Mutations in a nanobody against an archaeal UL30 ribosomal protein

The nanobody covered a mostly helical surface of the UL30 family ribosomal protein from a Candidatus Woesearchaeota archaeon, where two methionines and other nonpolar residues lay among polar and charged side chains. All structures and binding outcomes described here were predicted by computation, and none was measured.

Target sequence: MAQQKQNNKQSSKKEAKESSESADAVKFTEQDQLVVAVRIRGLVRVPGHIKDTLQMLNLHKKNFCCVYKDTPSIRGMLQKVKDYITFGTIDYALYTQIVEKRAEKDVKKNCMKKFFRLHPPRKGYGRKGVKVPFANSGALGDRKNEMKDLLIRML

Starting nanobody: QVQLVESGGGLVQAGGSLRLSCAASGITLSNALVGWYRQAPGKERELVAGIDPDGTLTYYADSVKGRFTISRDNAKNTVYLQMNSLKPEDTAVYYCAALGLDPSSEYYWGQGTQVTVSS

Co-folded model of the target and the binder:
């Protein structure tokens, strides 16, 4: 009787604490399908709609990383800017690892920044560089499940 | 025929607030990127806020972060810009723009609404 009450109380505190910490640091849930993008090319007289789309995606500088819900609308935006980014799917475990290691607070607004600053990847982005699609041994565009490998090298 | 019609502009004292509306016809804004742009005399048009088709991704220029809020009402096919703590530097013509997600899509622009913030 008494031990069961104490165990339930301790279990309830632990679950509440873990849930609160997860909710404070993480914007998405395990049920969400996620896509991640990394900006890999800088601005070289970029067309206005591309520049604006990159800004709307919060991909302002090279090595910036953002995570989104994997929706047709987000995929359309990523496709518009595919020549300046690399992107692909991630699982929830990798997403939480990125948040843990790279989340930054916006002190002026008392909130989290909408992007992550990553280090340049160990071993680079691809043999043929940042102006060639990933399918051709370069860096650009949809890496599908190979995105996880890149992100681990950038954390 | 696509039309974007801005409203809600006007003259306001510094520190005041305005809410701009962008009502669309001929295009469904839940299928488009929507941005609010502004252009002051003698300056280039700049993107101040943007919202993705489902309303979960937003962008704000540094000069307006924390003061401006973009939102959408898909039932009314309308996007809003709530502008708080207005400064004289916010004085400009404000434009609503929509961009379809198709790679060949072009911007659709409204005619603009004047916002004047008196010092």
């Amino acid at each position: 009787m008494a031990q069961q009450k104490q165990n339930n109380k301790q279990s309830s505190k632990k679950e509440a604490k873990e849930s609160s910490e997860s909710a404070d640091a993480v914007k998405f849930t395990e049920q969400d399908q996620l896509v991640v993008a990394v900006r890999i090319r800088g601005l070289v007289r970029v067309p206005g709609h591309i520049k604006d789309t990159l800004q709307m995606l919060n991909l302002h500088k090279k090595n910036f990383c953002c995570v989104y819900k994997d929706t047709p609308s987000i995929r359309g935006m990523l496709q518009k800017v595919k020549d300046y980014i690399t992107f692909g799917t991630i699982d929830y475990a990798l997403y939480t690892q990125i948040v843990e290691k790279r989340a930054e607070k916006d002190v002026k607004k008392n909130c989290m920044k909408k992007f992550f600053r990553l280090h340049p990847p160990r071993k680079g982005y691809g043999r043929k560089g940042v102006k060639v699609p990933f399918a051709n041994s370069g860096a650009l565009g949809d890496r599908k499940n190979e995105m996880k490998d890149l992100l681990i090298r950038m954390l | 025929q696509v039309q974007l019609v801005e409203s809600g502009g006007g003259l306001v004292q510094a520190g005041g607030s305005l809410r701009l509306s962008c009502a669309a016809s001929g295009i469904t804004l839940s299928n488009a990127l929507v941005g609010w742009y502004r252009q002051a005399p003698g300056k280039e048009r700049e993107l101040v806020a943007g919202i993705d088709p489902d309303g979960t991704l937003t962008y704000y220029a540094d000069s307006v972060k924390g003061r401006f809020t973009i939102s959408r009402d898909n039932a009314k096919n309308t996007v809003y810009l709530q502008m708080n703590s207005l400064k004289p530097e916010d004085t400009a013509v404000y434009y609503c723009a929509a961009l379809g997600l198709d790679p060949s899509s072009e911007y659709y622009w409204g005619q603009g609404t004047q916002v004047t913030v008196s010092s």

Residues were numbered sequentially along each chain, without an antibody scheme. At the start, binder Leu33, Leu47, Leu57 and Tyr59 between them covered target Met56 and Met77. Binder Tyr37 and Tyr107 hydrogen-bonded to target Asp52, and the CDR3 backbone to target Lys80.

1. Mutating leucine 33 to isoleucine in CDR1 and leucine 57 to isoleucine in CDR2 was computed to be favorable, and this variant became the working design. Ile33 stayed on target Met56 and Met77, while Ile57 kept target Tyr68 and exchanged target Leu57 and Met77 for Ile74. Binder Asp54 came to rest on target Ser73 as binder Leu101 left it. The branched side chains may have fitted the nonpolar patch better, though neither was tested alone.

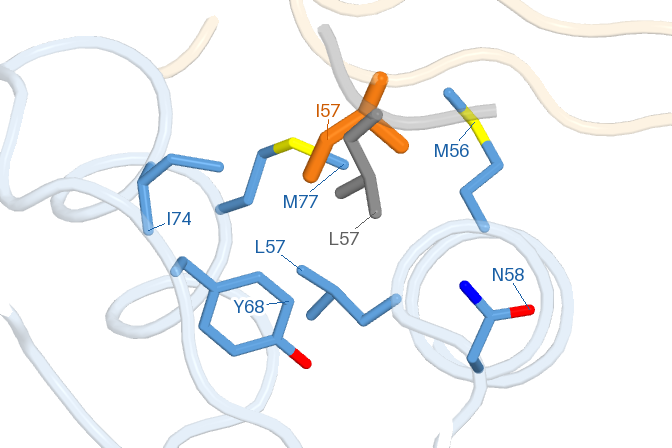
Leucine 57 to isoleucine, with the old side chain in gray, the new in orange, and target residues including Tyr68, Ile74 and Met77 in blue. In every panel, a dashed line is a polar contact in that particular model; a bond that most other predictions lack is treated as absent in the text.

2. With aspartate 102 to threonine and serine 105 to tyrosine in CDR3, the variant ranked lower than the working design. Position 102 lost its backbone hydrogen bond to target Lys80, and Tyr105 only grazed target Gly76, Gln79 and Lys80, apparently too little to compensate.

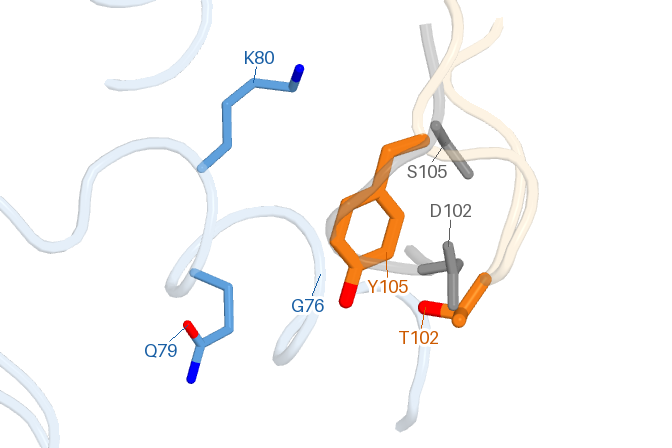
Aspartate 102 to threonine and serine 105 to tyrosine near target Gly76, Gln79 and Lys80, with the old binder overlaid on the new pose.

3. Proline 53 to aspartate in CDR2 sent computed binding sharply down. Proline had rested against target Ser73, and the variant could not be placed reliably. The loop may have needed the ring's rigidity, or tolerated a third consecutive aspartate poorly.

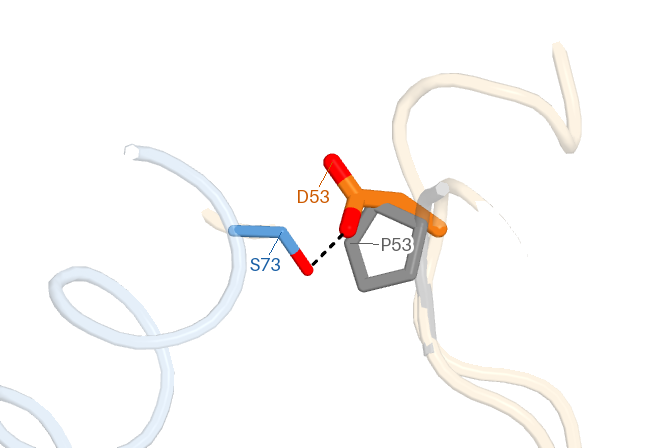
Proline 53 to aspartate beside target Ser73.

4. Aspartate 54 to serine in CDR2 was predicted to be very harmful. Aspartate had lain against target Ser73, which the shorter serine scarcely reached, suggesting that the carboxylate's reach or polarity mattered.

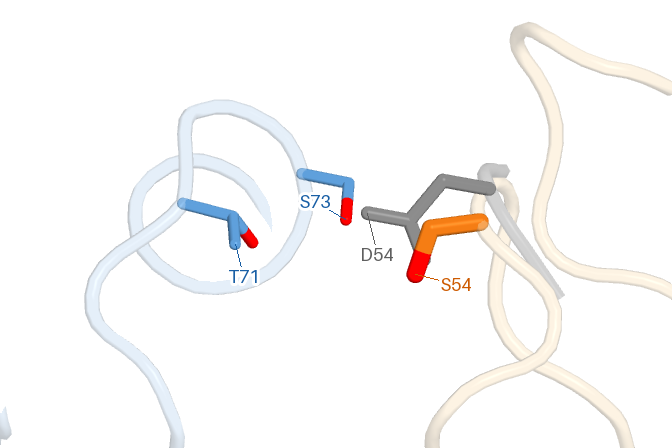
Aspartate 54 to serine near target Thr71 and Ser73.

5. Changing leucine 101 to aspartate in CDR3 was computed to be strongly unfavorable. Leucine had covered target Gly76, and no dependable complex emerged without it. Glycine leaves a helix surface open to a nonpolar side chain, and burying a charge there was probably costly.

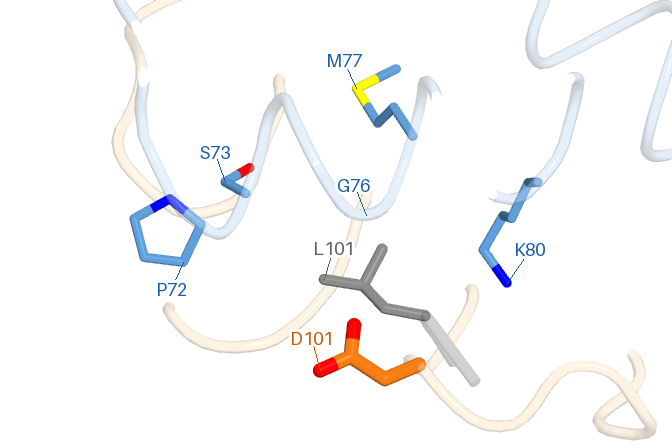
Leucine 101 to aspartate near target Ser73, Gly76 and Met77.

6. The CDR2 pair aspartate 54 to threonine and threonine 56 to isoleucine ranked far lower. Asp54 had contacted target Ser73, whereas Thr56 had only brushed target Ile74. The variant's placement was too uncertain for new contacts to explain the drop.

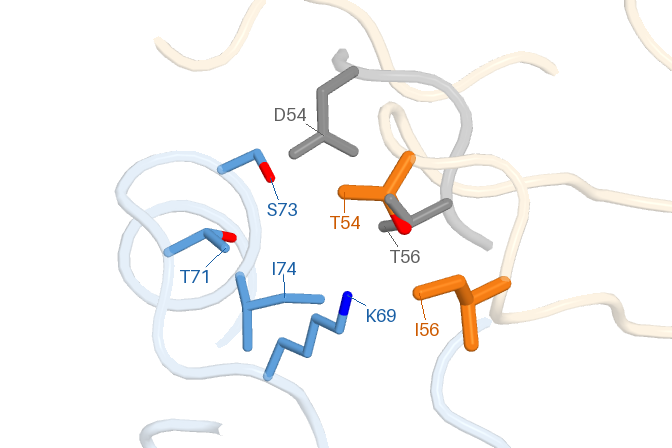
Aspartate 54 to threonine and threonine 56 to isoleucine near target Ser73 and Ile74.

7. After proline 53 to leucine and aspartate 54 to serine, computed binding went down steeply. Both original residues had leaned on target Ser73, and no trustworthy arrangement remained. The serine had already ranked poorly alone, and leucine did not rescue it.

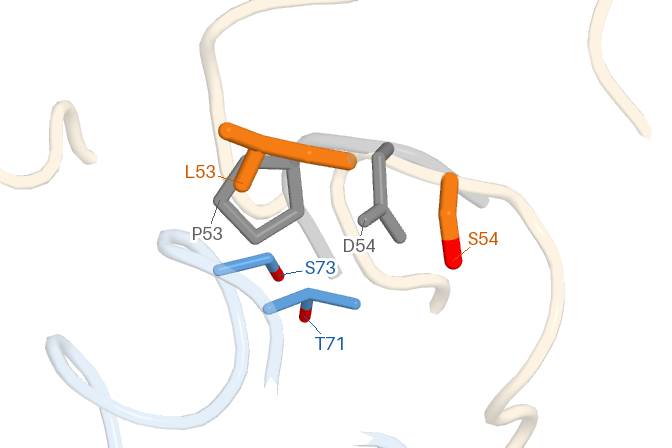
Proline 53 to leucine and aspartate 54 to serine near target Thr71 and Ser73.

8. Aspartate 54 to isoleucine, with tyrosine 107 to alanine in CDR3, was predicted to be severely harmful. The pair removed one side chain that met target Ser73 and another that met target His49 and Asp52. The binding geometry became uncertain, and the two effects could not be separated.

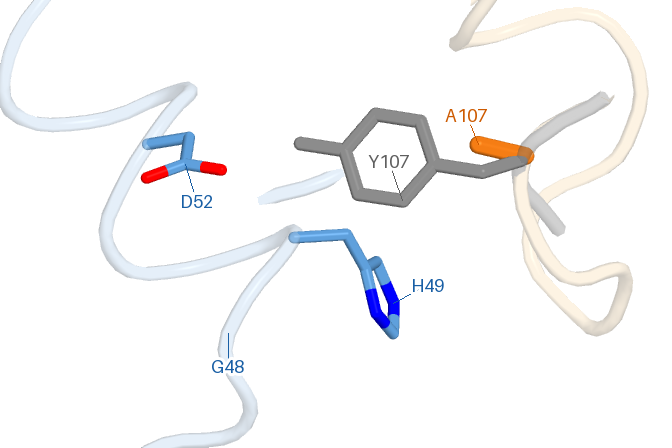
Tyrosine 107 to alanine near target His49 and Asp52, with the variant overlaid on the earlier pose.

9. A variant carrying aspartate 54 to leucine and tyrosine 59 to arginine in CDR2 ranked much lower. It had no reliable docked position. Besides altering the contact with target Ser73, it replaced a ring lying on target Gln55 and Met56 with a flexible, charged chain, plausibly a poorer partner for methionine.

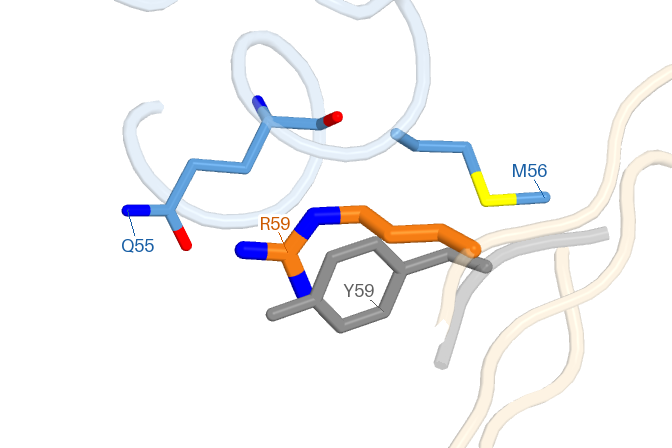
Tyrosine 59 to arginine beside target Gln55 and Met56.

10. Isoleucine 51 to phenylalanine in CDR2 plus tyrosine 107 to glycine was computed to be unfavorable. Position 51 remained marginal to target Met56, and Gly107 held no steady contact. The nanobody shifted, gaining a salt bridge from its Asp54 to target Lys27 but losing hydrogen bonds from its Tyr37 to target Asp52 and from its own Asp52 to target Ser73.

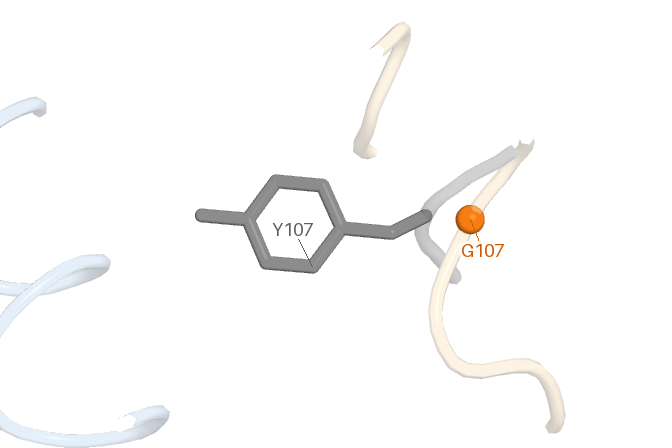
Tyrosine 107 to glycine, with the old binder overlaid on the new pose and no target residue close enough to draw.

11. Aspartate 102 to arginine was predicted to be harmless but brought no clear gain, so it was not kept. The hydrogen bond to target Lys80 survived the charge reversal, presumably because it came from the binder's backbone.

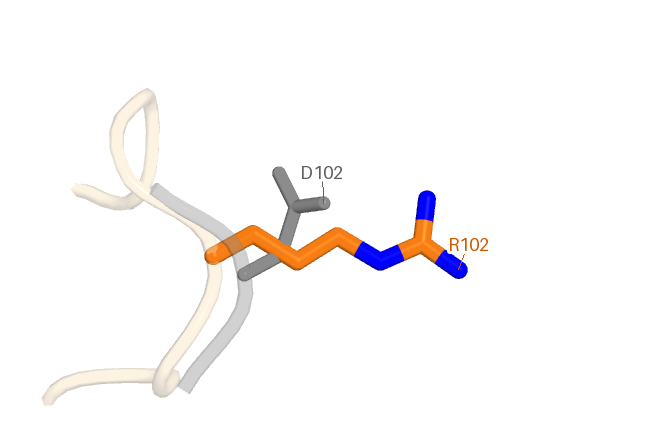
Aspartate 102 to arginine, with no target residue close enough to draw.

12. With tyrosine 107 to proline, computed binding went up, and the mutation entered the working design. Proline stayed against target His49 but gave up the hydrogen bond to target Asp52. Elsewhere, binder Leu47 regained target Met56, and binder Asp54 formed backbone and side-chain hydrogen bonds with target Ser73. A compact, rigid ring may have let the whole nanobody seat better.

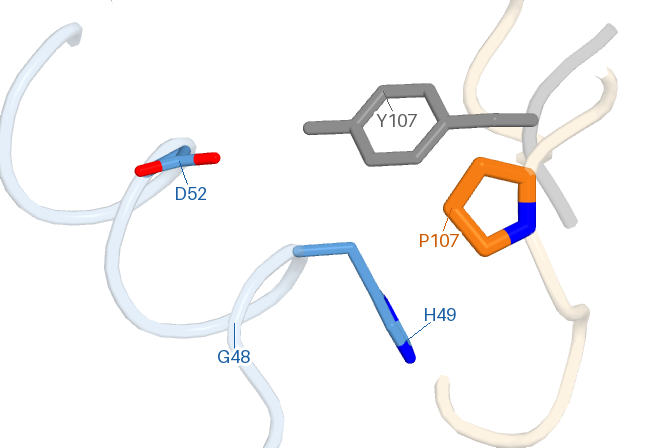
Tyrosine 107 to proline near target Gly48, His49 and Asp52.

13. Isoleucine 57 to phenylalanine with serine 105 to arginine ranked far lower than the updated working design. Position 57 moved from target Ile74 to Tyr68, and Arg105 found no lasting partner. Binder Asp52 left target Met77, and binder Asp54 lost its backbone hydrogen bond with target Ser73. The larger ring may have displaced CDR2, although it was not tested separately.

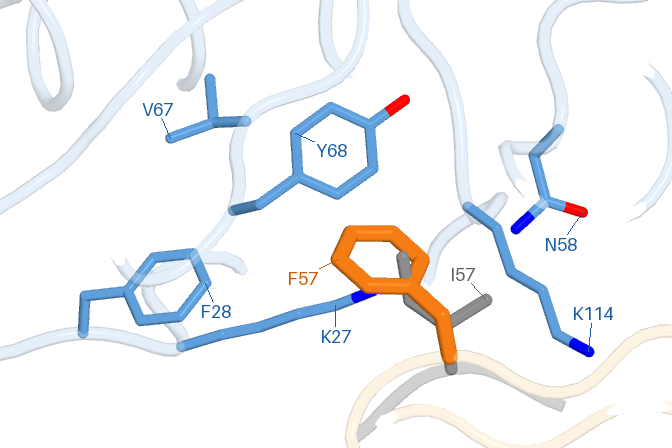
Isoleucine 57 to phenylalanine near target Phe28, Val67 and Tyr68, with the old binder overlaid on the new pose.

14. Glycine 100 to leucine and serine 105 to alanine in CDR3 were together predicted to be helpful, and both were carried forward. Leu100 preserved the backbone hydrogen bond to target Lys80, while Ala105 only skimmed target His49. Binder Ile33 replaced binder Leu99 against that lysine. Neither new side chain added a firm contact, so the benefit may have come through loop shape.

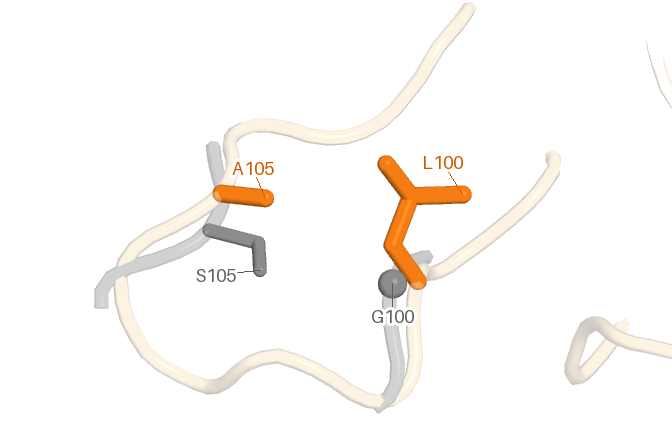
Glycine 100 to leucine and serine 105 to alanine, with no target residue close enough to draw.

15. Combining isoleucine 57 to glutamate with proline 103 to valine in CDR3 drove computed binding far down. Ile57 had contacted target Ile74 and Met77, and Pro103 had lain on target Lys80. With no credible model of the complex, a charge on the nonpolar patch and a loosened loop both remained possible causes.

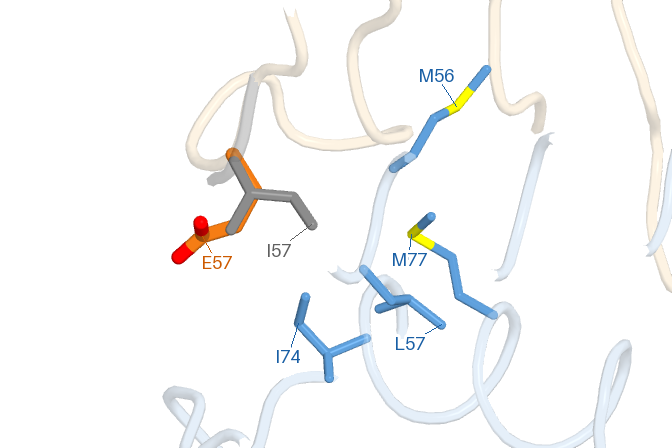
Isoleucine 57 to glutamate near target Ile74 and Met77, with the variant overlaid on the earlier pose.

16. Isoleucine 33 to phenylalanine with aspartate 54 to asparagine was computed to be highly unfavorable, leaving the placement unresolved. Ile33 had nestled among target Thr53, Met56, Met77 and Lys80, where a ring may not have fitted. Asparagine may also have disturbed the hydrogen bonds to target Ser73.

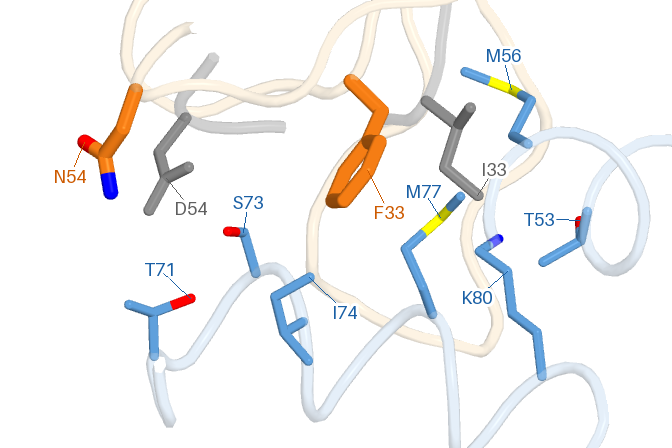
Isoleucine 33 to phenylalanine and aspartate 54 to asparagine near target Met56, Ser73 and Met77.

17. Leucine 101 to glutamine ranked lower. Glutamine still covered target Gly76, but binder Ile33 left target Lys80, binder Pro53 left target Met77, and binder Asp54 lost a hydrogen bond to target Ser73. Alongside the larger drop with aspartate, this suggested a preference for a nonpolar side chain here.

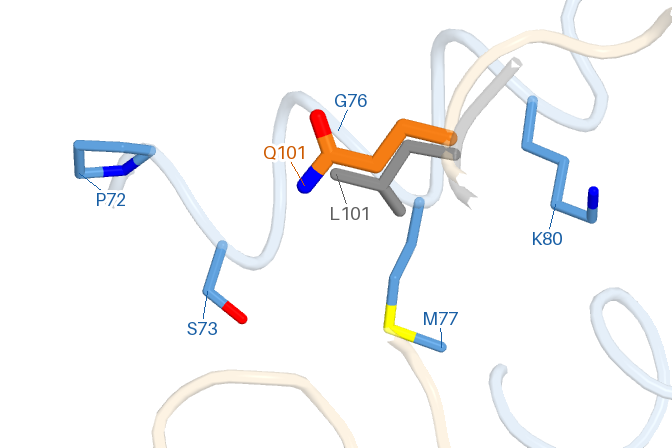
Leucine 101 to glutamine near target Ser73, Gly76 and Lys80.

Variant 14 was the best design overall, ranking far higher than the start with a confidently predicted interface. It carried leucine 33 to isoleucine, leucine 57 to isoleucine, glycine 100 to leucine, serine 105 to alanine and tyrosine 107 to proline.

Final nanobody: QVQLVESGGGLVQAGGSLRLSCAASGITLSNAIVGWYRQAPGKERELVAGIDPDGTITYYADSVKGRFTISRDNAKNTVYLQMNSLKPEDTAVYYCAALLLDPSAEPYWGQGTQVTVSS

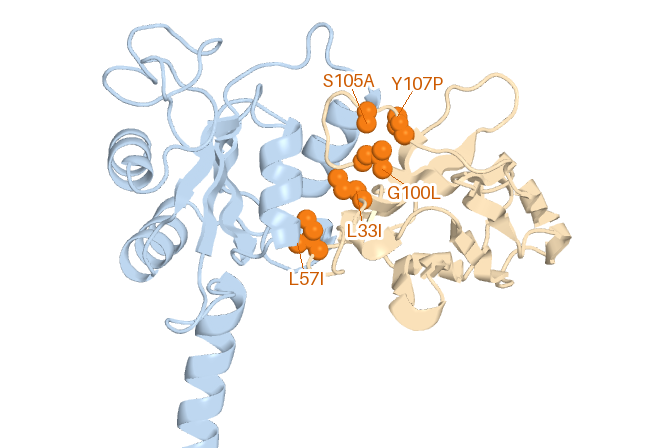
The final complex, with the target in pale blue, the binder in pale orange and side chains that differ from the start as orange spheres.

The predictions favored a binder that covered target Met56, Ile74 and Met77 with medium-sized aliphatic side chains, here Ile33, Leu47 and Ile57. They favored binder Pro53 and Asp54 at target Ser73, a nonpolar Leu101 over target Gly76, Pro107 against target His49, and a CDR3 backbone able to hydrogen-bond to target Lys80. Binder Tyr37 and Tyr59 supplied hydrogen bonds to target Asp52 and Gln55, though neither was mutated alone.

The clearest changes to avoid were aspartate at binder position 53, a polar or charged residue at 101, and replacement of Asp54, which ranked far lower every time, although only serine was tested alone. Phenylalanine at 33 or 57, charge at 57 or 59, and alanine or glycine at 107 were also disfavored, but only in variants with a second mutation.